Minibinder edits against a Planctomycetia tetratricopeptide repeat protein

The target is a tetratricopeptide repeat protein from Planctomycetia, possibly a single domain of it. Its site is mostly helical, with aliphatic and aromatic side chains among charged ones. All structures and effects described here are computed predictions, assessed where the proteins meet, rather than measurements.

Target sequence: MPPRDSTFSPGYDATVRGLRELHRLTVAGRLDSPEADAIRDVTDAPWEALTEVEKKRIAGLSEDLYSMTDPPREPIEEVEDRFLDVIAEILYPSRGHAPDGLLEQLRRWKDELDPALLSYLRGQIWLRTGDLATAALFFKHAFELRPGNKEYFIWYQVTRKAESRERVAALP

Starting binder: MKKLFKKIGEALLEFAVEILVESGFEQEAKDFYDKFIDRVDDADQETLNEIMKEFLKLFDKLEKKKKKDKKKDK

Modelled complex:
């Protein structure tokens, strides 16, 4: 059961946006910059307004985003049978498993799944939540790790295209 | 939730059509769009992944056929 609907505490969107901006700066090698400090400063108050459930989700997202800036792990070419049910639930949801629970399960397996597949699955979970900007970051990482995978590239492009339509629809 | 997956499905179909047309498969682009456009209105994540799988399969088939036909012409 999902812990909450899409109605979030004040500050949720600002906090998530802050995390995405810090990730962008980290990738650009500017984590120790005045820009990064400013983002951290403006994110403190929105963070304090979050519920415990929201804080747990955001802490998990921070961990997942940070993991994408580490040196890549070695590829794993096969998917072990024990992962197949969760992968299927992520891609073809049938049992109503909450996104947070699926993300936590992926963190338990973070060293046992192919790193590109891991990012791809995270992208699919965030896609389901409607946070297209966050989903796109994970799809982009999956594509960067396996540039020959057409599906990862197309999901990245489609998600960005859908995000662009969302921003236009939100403007008066 | 239905508006989210509809929006993503529309983006997916638009992207698929653009790629097919740019690659010279204009009729196939039209056929693919017509096949899936009505399913986008009520799409869920399963539907979107099905559409993605079908697009990848179609595009791979068409690219292989195009390469095969070029070799026969030489």
């Amino acid at each position: 059961m999902p812990p909450r609907d899409s109605t979030f505490s004040p500050g949720y969107d600002a906090t998530v946006r802050g995390l995405r901006e810090l990730h962008r700066l980290t990738v650009a090698g500017r984590l120790d910059s005045p820009e990064a400090d400013a983002i951290r400063d403006v994110t403190d108050a929105p963070w304090e307004a979050l519920t415990e459930v929201e804080k747990k989700r955001i802490a998990g997202l921070s961990e997942d985003l940070y993991s994408m800036t580490d040196p890549p792990r070695e590829p794993i070419e096969e998917v072990e049978d024990r992962f197949l049910d969760v992968i299927a639930e992520i891609l073809y949801p049938s049992r109503g498993h909450a996104p947070d629970g699926l993300l936590e399960q992926l963190r338990r397996w973070k060293d046992e799944l192919d790193p590109a597949l891991l990012s791809y699955l995270r992208g699919q979970i965030w896609l389901r939540t409607g946070d297209l900007a966050t989903a796109a970051l994970f799809f982009k990482h999956a594509f960067e790790l396996r540039p020959g995978n057409k599906e990862y590239f197309i999901w990245y492009q489609v998600t960005r295209k859908a995000e662009s339509r969302e921003r236009v629809a939100a403007l008066p | 939730m239905k508006k989210l997956f509809k929006k993503i499905g529309e983006a997916l179909l638009e992207f698929a059509v653009e790629i097919l047309v740019e690659s010279g498969f204009e009729q196939e682009a039209k056929d693919f769009y017509d096949k899936f456009i009505d399913r986008v209105d009520d799409a869920d994540q399963e539907t979107l992944n099905e559409i993605m799988k079908e697009f990848l399969k179609l595009f791979d088939k068409l690219e292989k056929k195009k390469k095969k036909d070029k070799k026969k012409d030489k």

The 74-residue binder meets the site through helices 1 and 3. Edits are always to the binder, and residues numbered 90 or above are the target's. Each mutant is compared with the parent sequence, meaning the best design so far.

L4F/M52L changes L4 in helix 1, which touches G130, and M52 in helix 3, which lies against E151, I154 and W155. The modelled interaction gets stronger, and both edits are kept. F4 additionally reaches L127 and L132, while L52 retains methionine's partners. The ring plausibly covers more hydrophobic surface, though neither edit is tested alone.

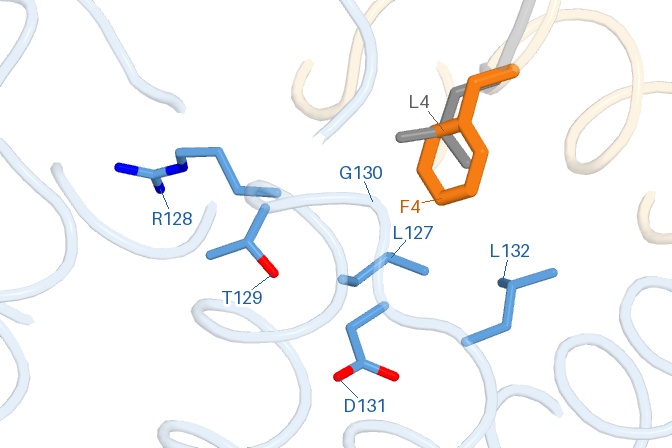
L4F near target L127, G130 and L132, with the old side chain gray, the new one orange and target residues blue. These views use one predicted model apiece and draw its polar contacts as dashes; some don't hold up in repeat predictions, and the text doesn't count them.

E46S shortens a helix 3 glutamate resting on the target's loop residue Y92. This is predicted to strengthen binding, and S46 joins the parent sequence. Serine also touches Y92, so the contacts leave the gain unexplained.

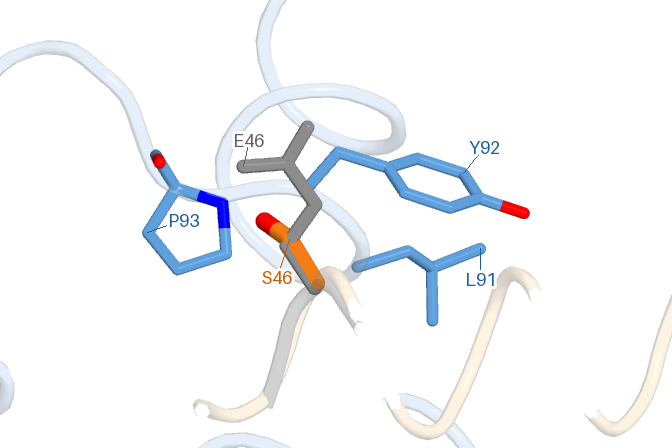
E46S beside target L91, Y92 and P93.

N49K replaces a helix 3 asparagine that touches Y92 and W155 and hydrogen-bonds to Q124, W155 and the L91 backbone. Predicted binding is much weaker. Lysine contacts L91 and Y92 but keeps only the Q124 bond. It probably cannot stand in for a compact amide that both donates and accepts hydrogen bonds.

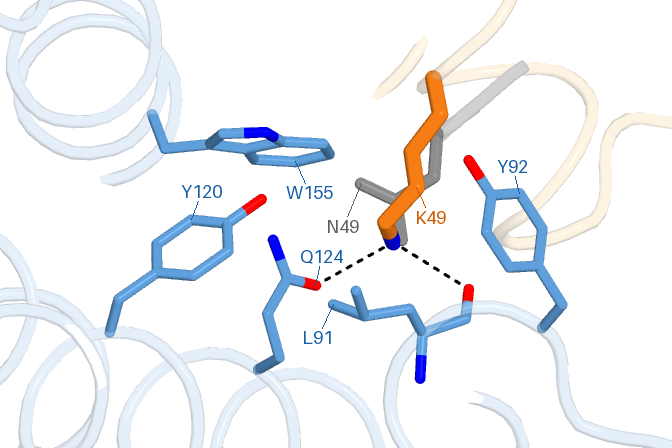
N49K among target L91, Y92, Q124 and W155.

D42N/Q45L alters D42 in helix 2, which has no lasting target contact, and Q45 in helix 3, which touches P93 and R128 and hydrogen-bonds to Q124 and R128. The modelled interaction is about the same, and the parent sequence stays. N42 remains unengaged, while L45 meets P93, L127 and R128. Nonpolar packing may offset the lost bonds.

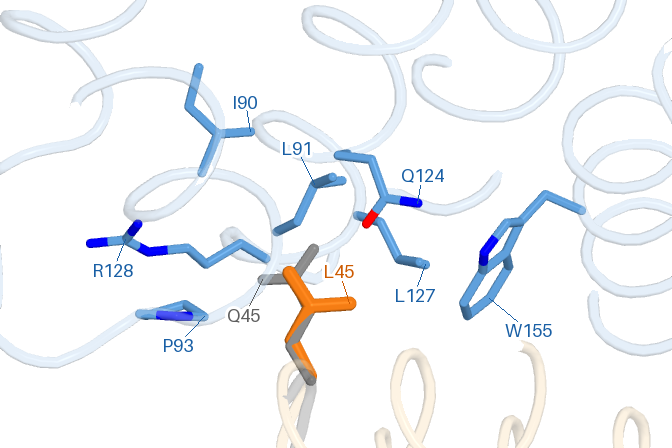
Q45L near target P93, Q124, L127 and R128.

E50L/K53R edits two helix 3 residues near Y92: E50 leans on it and K53 only grazes it. Predicted binding hardly changes. Both replacements just brush Y92, suggesting that these positions contribute little.

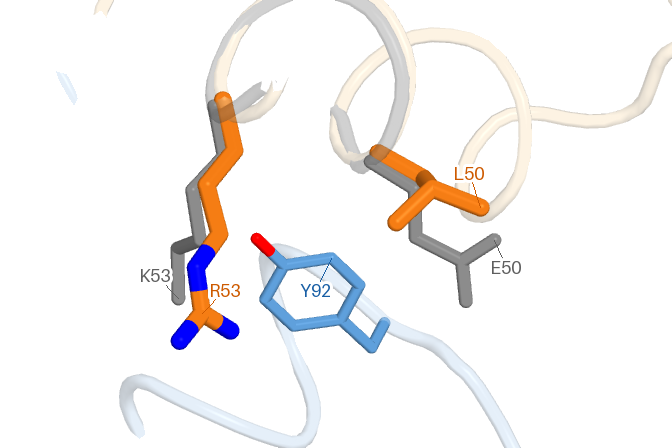
E50L/K53R beside target Y92.

L48F/N49H puts rings in place of L48, which touches W155, and N49, with its bonds to L91, Q124 and W155. The modelled interaction gets far weaker. F48 still meets W155, and H49 keeps the L91 backbone bond but loses the others. That loss is a likely cause, although F48 may share responsibility.

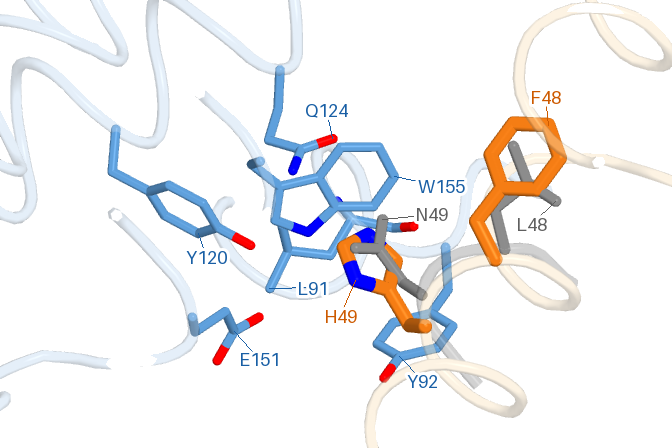
L48F/N49H among target L91, Y92, Q124 and W155.

N49I swaps the same hydrogen-bonding asparagine for a branched hydrocarbon. It is predicted to weaken binding. I49 sits against L91, Y92 and W155 without hydrogen bonds. New polar links from binder E50 to Y92 and K53 to E151 apparently fail to compensate.

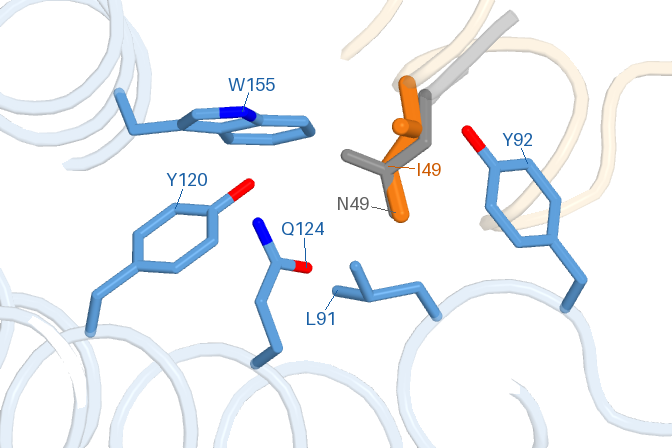
N49I near target L91, Y92, Q124 and W155.

L52N/K53Q places amides at L52, which contacts E151, I154 and W155, and at K53, which skims Y92. Modelled binding stays roughly level. N52 makes only glancing contact, while Q53 hydrogen-bonds to E151, so a loss and a gain may cancel.

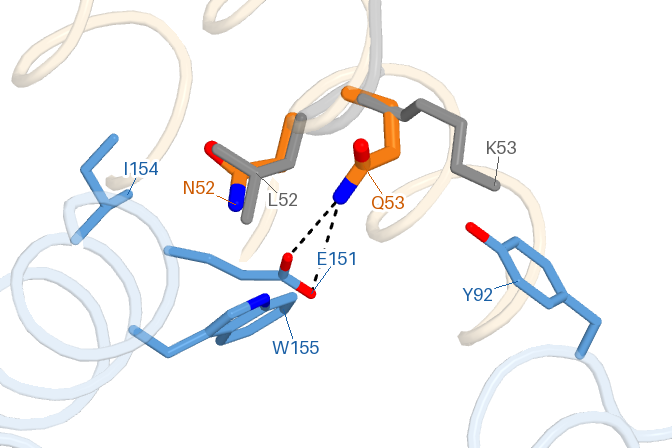
L52N/K53Q with target Y92, E151, I154 and W155.

Q45K/K53W replaces the glutamine bonded to Q124 and R128, along with the lysine at the fringe of Y92. A large weakening is predicted. K45 keeps P93 and a bond to Q124 but loses R128, W53 finds no stable partner, and binder N49 loses its Q124 bond. Repulsion between K45 and R128 could contribute, but the edits are not separated.

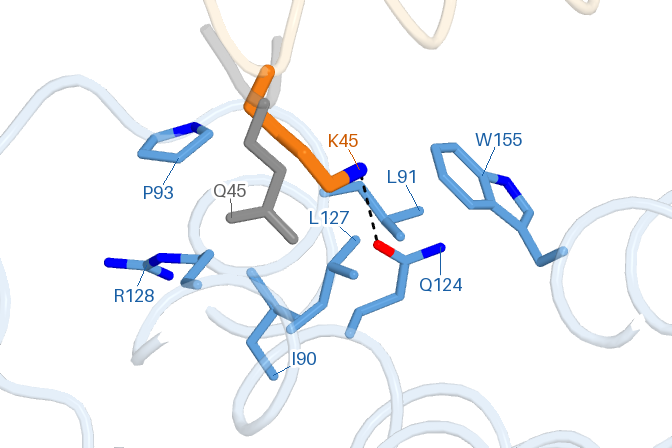
Q45K beside target P93, Q124 and R128.

E50K reverses the charge of a side chain lying on Y92. The modelled interaction is essentially unchanged. K50 maintains that contact and binder K53 gains a salt bridge with E151, so the charge at position 50 seems unimportant.

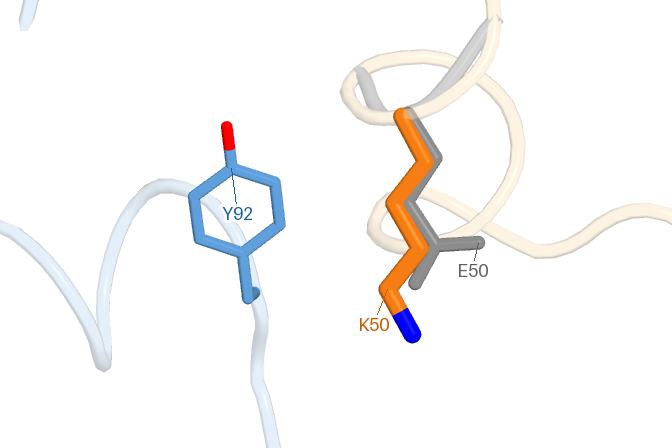
E50K next to target Y92.

I8F/S46G enlarges I8 in helix 1, which touches L127, L132 and W155, and removes the S46 side chain from Y92. The pair is predicted to weaken binding sharply. F8 adds V158, T159 and A162 as neighbours, while G46 scarcely reaches the target. The ring may crowd the site, or glycine may loosen helix 3.

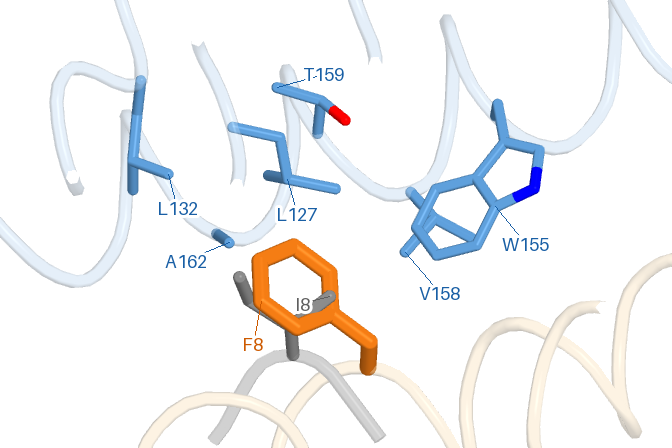
I8F among target L127, L132, W155, V158, T159 and A162.

I8V/Q45L trims that same packed isoleucine and replaces the glutamine bonded to Q124 and R128. Predicted binding is much as before. V8 keeps L127 and W155 but loses L132, and L45 rests on P93, L127 and R128. Hydrophobic contact may again balance the losses.

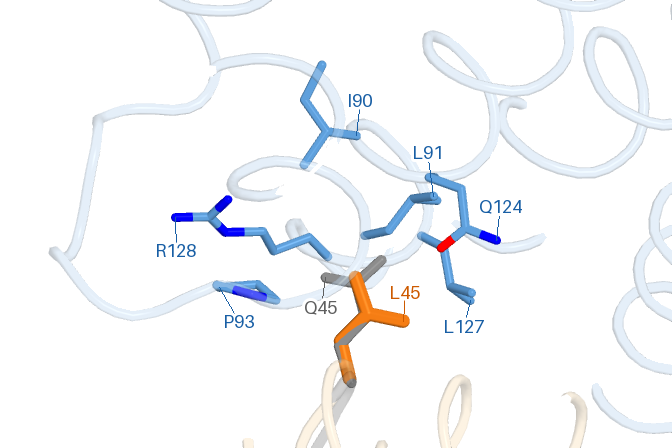
Q45L with target P93, Q124, L127 and R128.

F5H changes a helix 1 phenylalanine in only faint contact with L127 and R128. The modelled interaction becomes much weaker. H5 grazes R128, and neighbouring binder F4 loses L127 and L132. F5 may therefore help position the helix while making little contact itself.

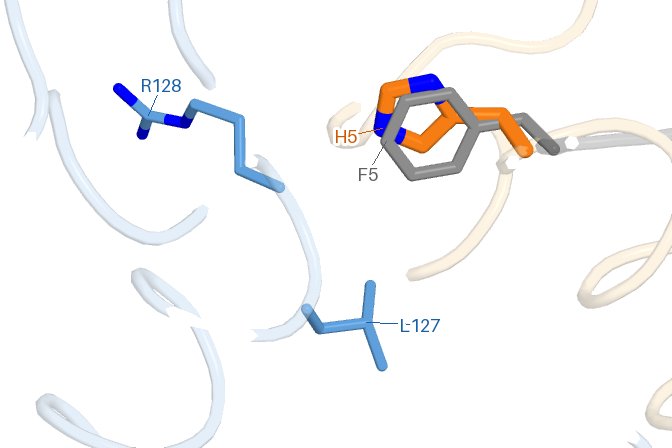
F5H near target L127 and R128.

M1L/F4Y alters the binder's first residue, which touches target P3, and adds a hydroxyl to the ring lying on L127, G130 and L132. Binding is predicted to weaken. L1 makes only marginal contacts, and Y4 trades both leucines for target P3 and E166. The hydroxyl may suit the leucine patch poorly, though M1L could also matter.

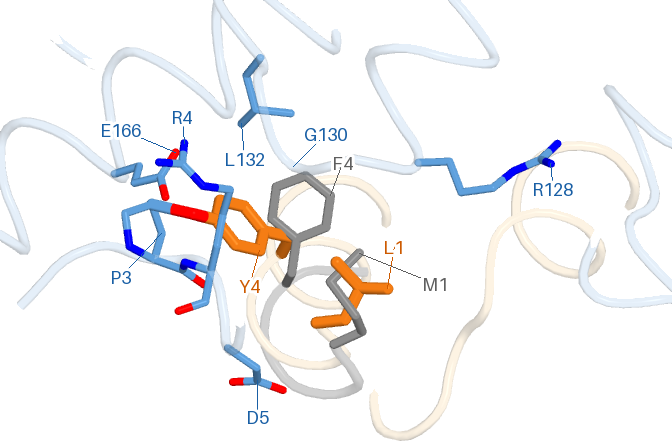
M1L/F4Y with target P3, G130, L132 and E166.

K7R/Q45L changes K7 in helix 1, which lacks a stable target partner in the parent sequence, and Q45, bonded to Q124 and R128. The modelled interaction shows no clear shift. R7 forms a salt bridge with E166, and L45 again meets P93, L127 and R128. The bridge may add little because water competes for both charges.

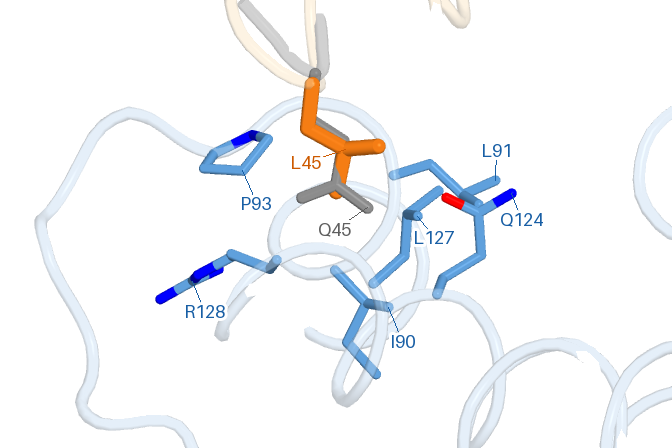
Q45L among target L91, P93, Q124, L127 and R128.

The best design is L4F/E46S/M52L, which has a confidently modelled interface and is predicted to bind more strongly than the starting binder.

Final binder: MKKFFKKIGEALLEFAVEILVESGFEQEAKDFYDKFIDRVDDADQSTLNEILKEFLKLFDKLEKKKKKDKKKDK

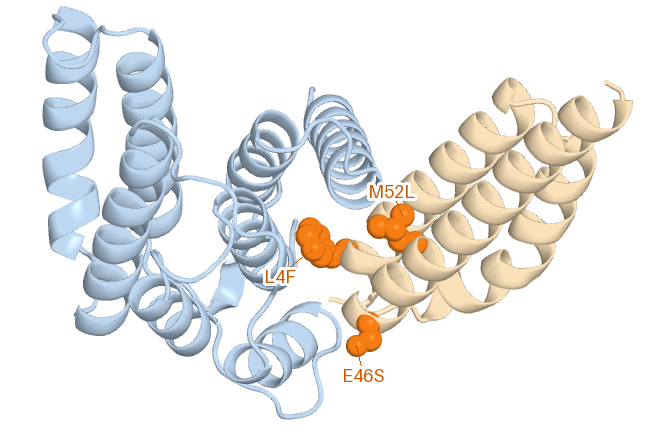
The final complex, with the target pale blue, the binder pale orange and the L4F/E46S/M52L side chains as orange spheres.

The predictions favor a hydrophobic binder face with a precise polar anchor. On helix 1, F4 and I8 cover target L127 and L132, apparently supported by F5, while L12 and F15, never varied, meet V158. On helix 3, L48 and L52 lie against W155, and position 49 favors asparagine, bonded to L91, Q124 and W155. Serine is preferred to glutamate at 46. Positions 50 and 53 allow some variety, and mutants carrying L45 hold level.

The predictions argue against replacing N49 or putting histidine at position 5. Tyrosine at 4, phenylalanine at 8, lysine at 45 and glycine at 46 also warrant caution, though each appears only alongside another edit. Extra contacts or salt bridges alone do not ensure stronger predicted binding.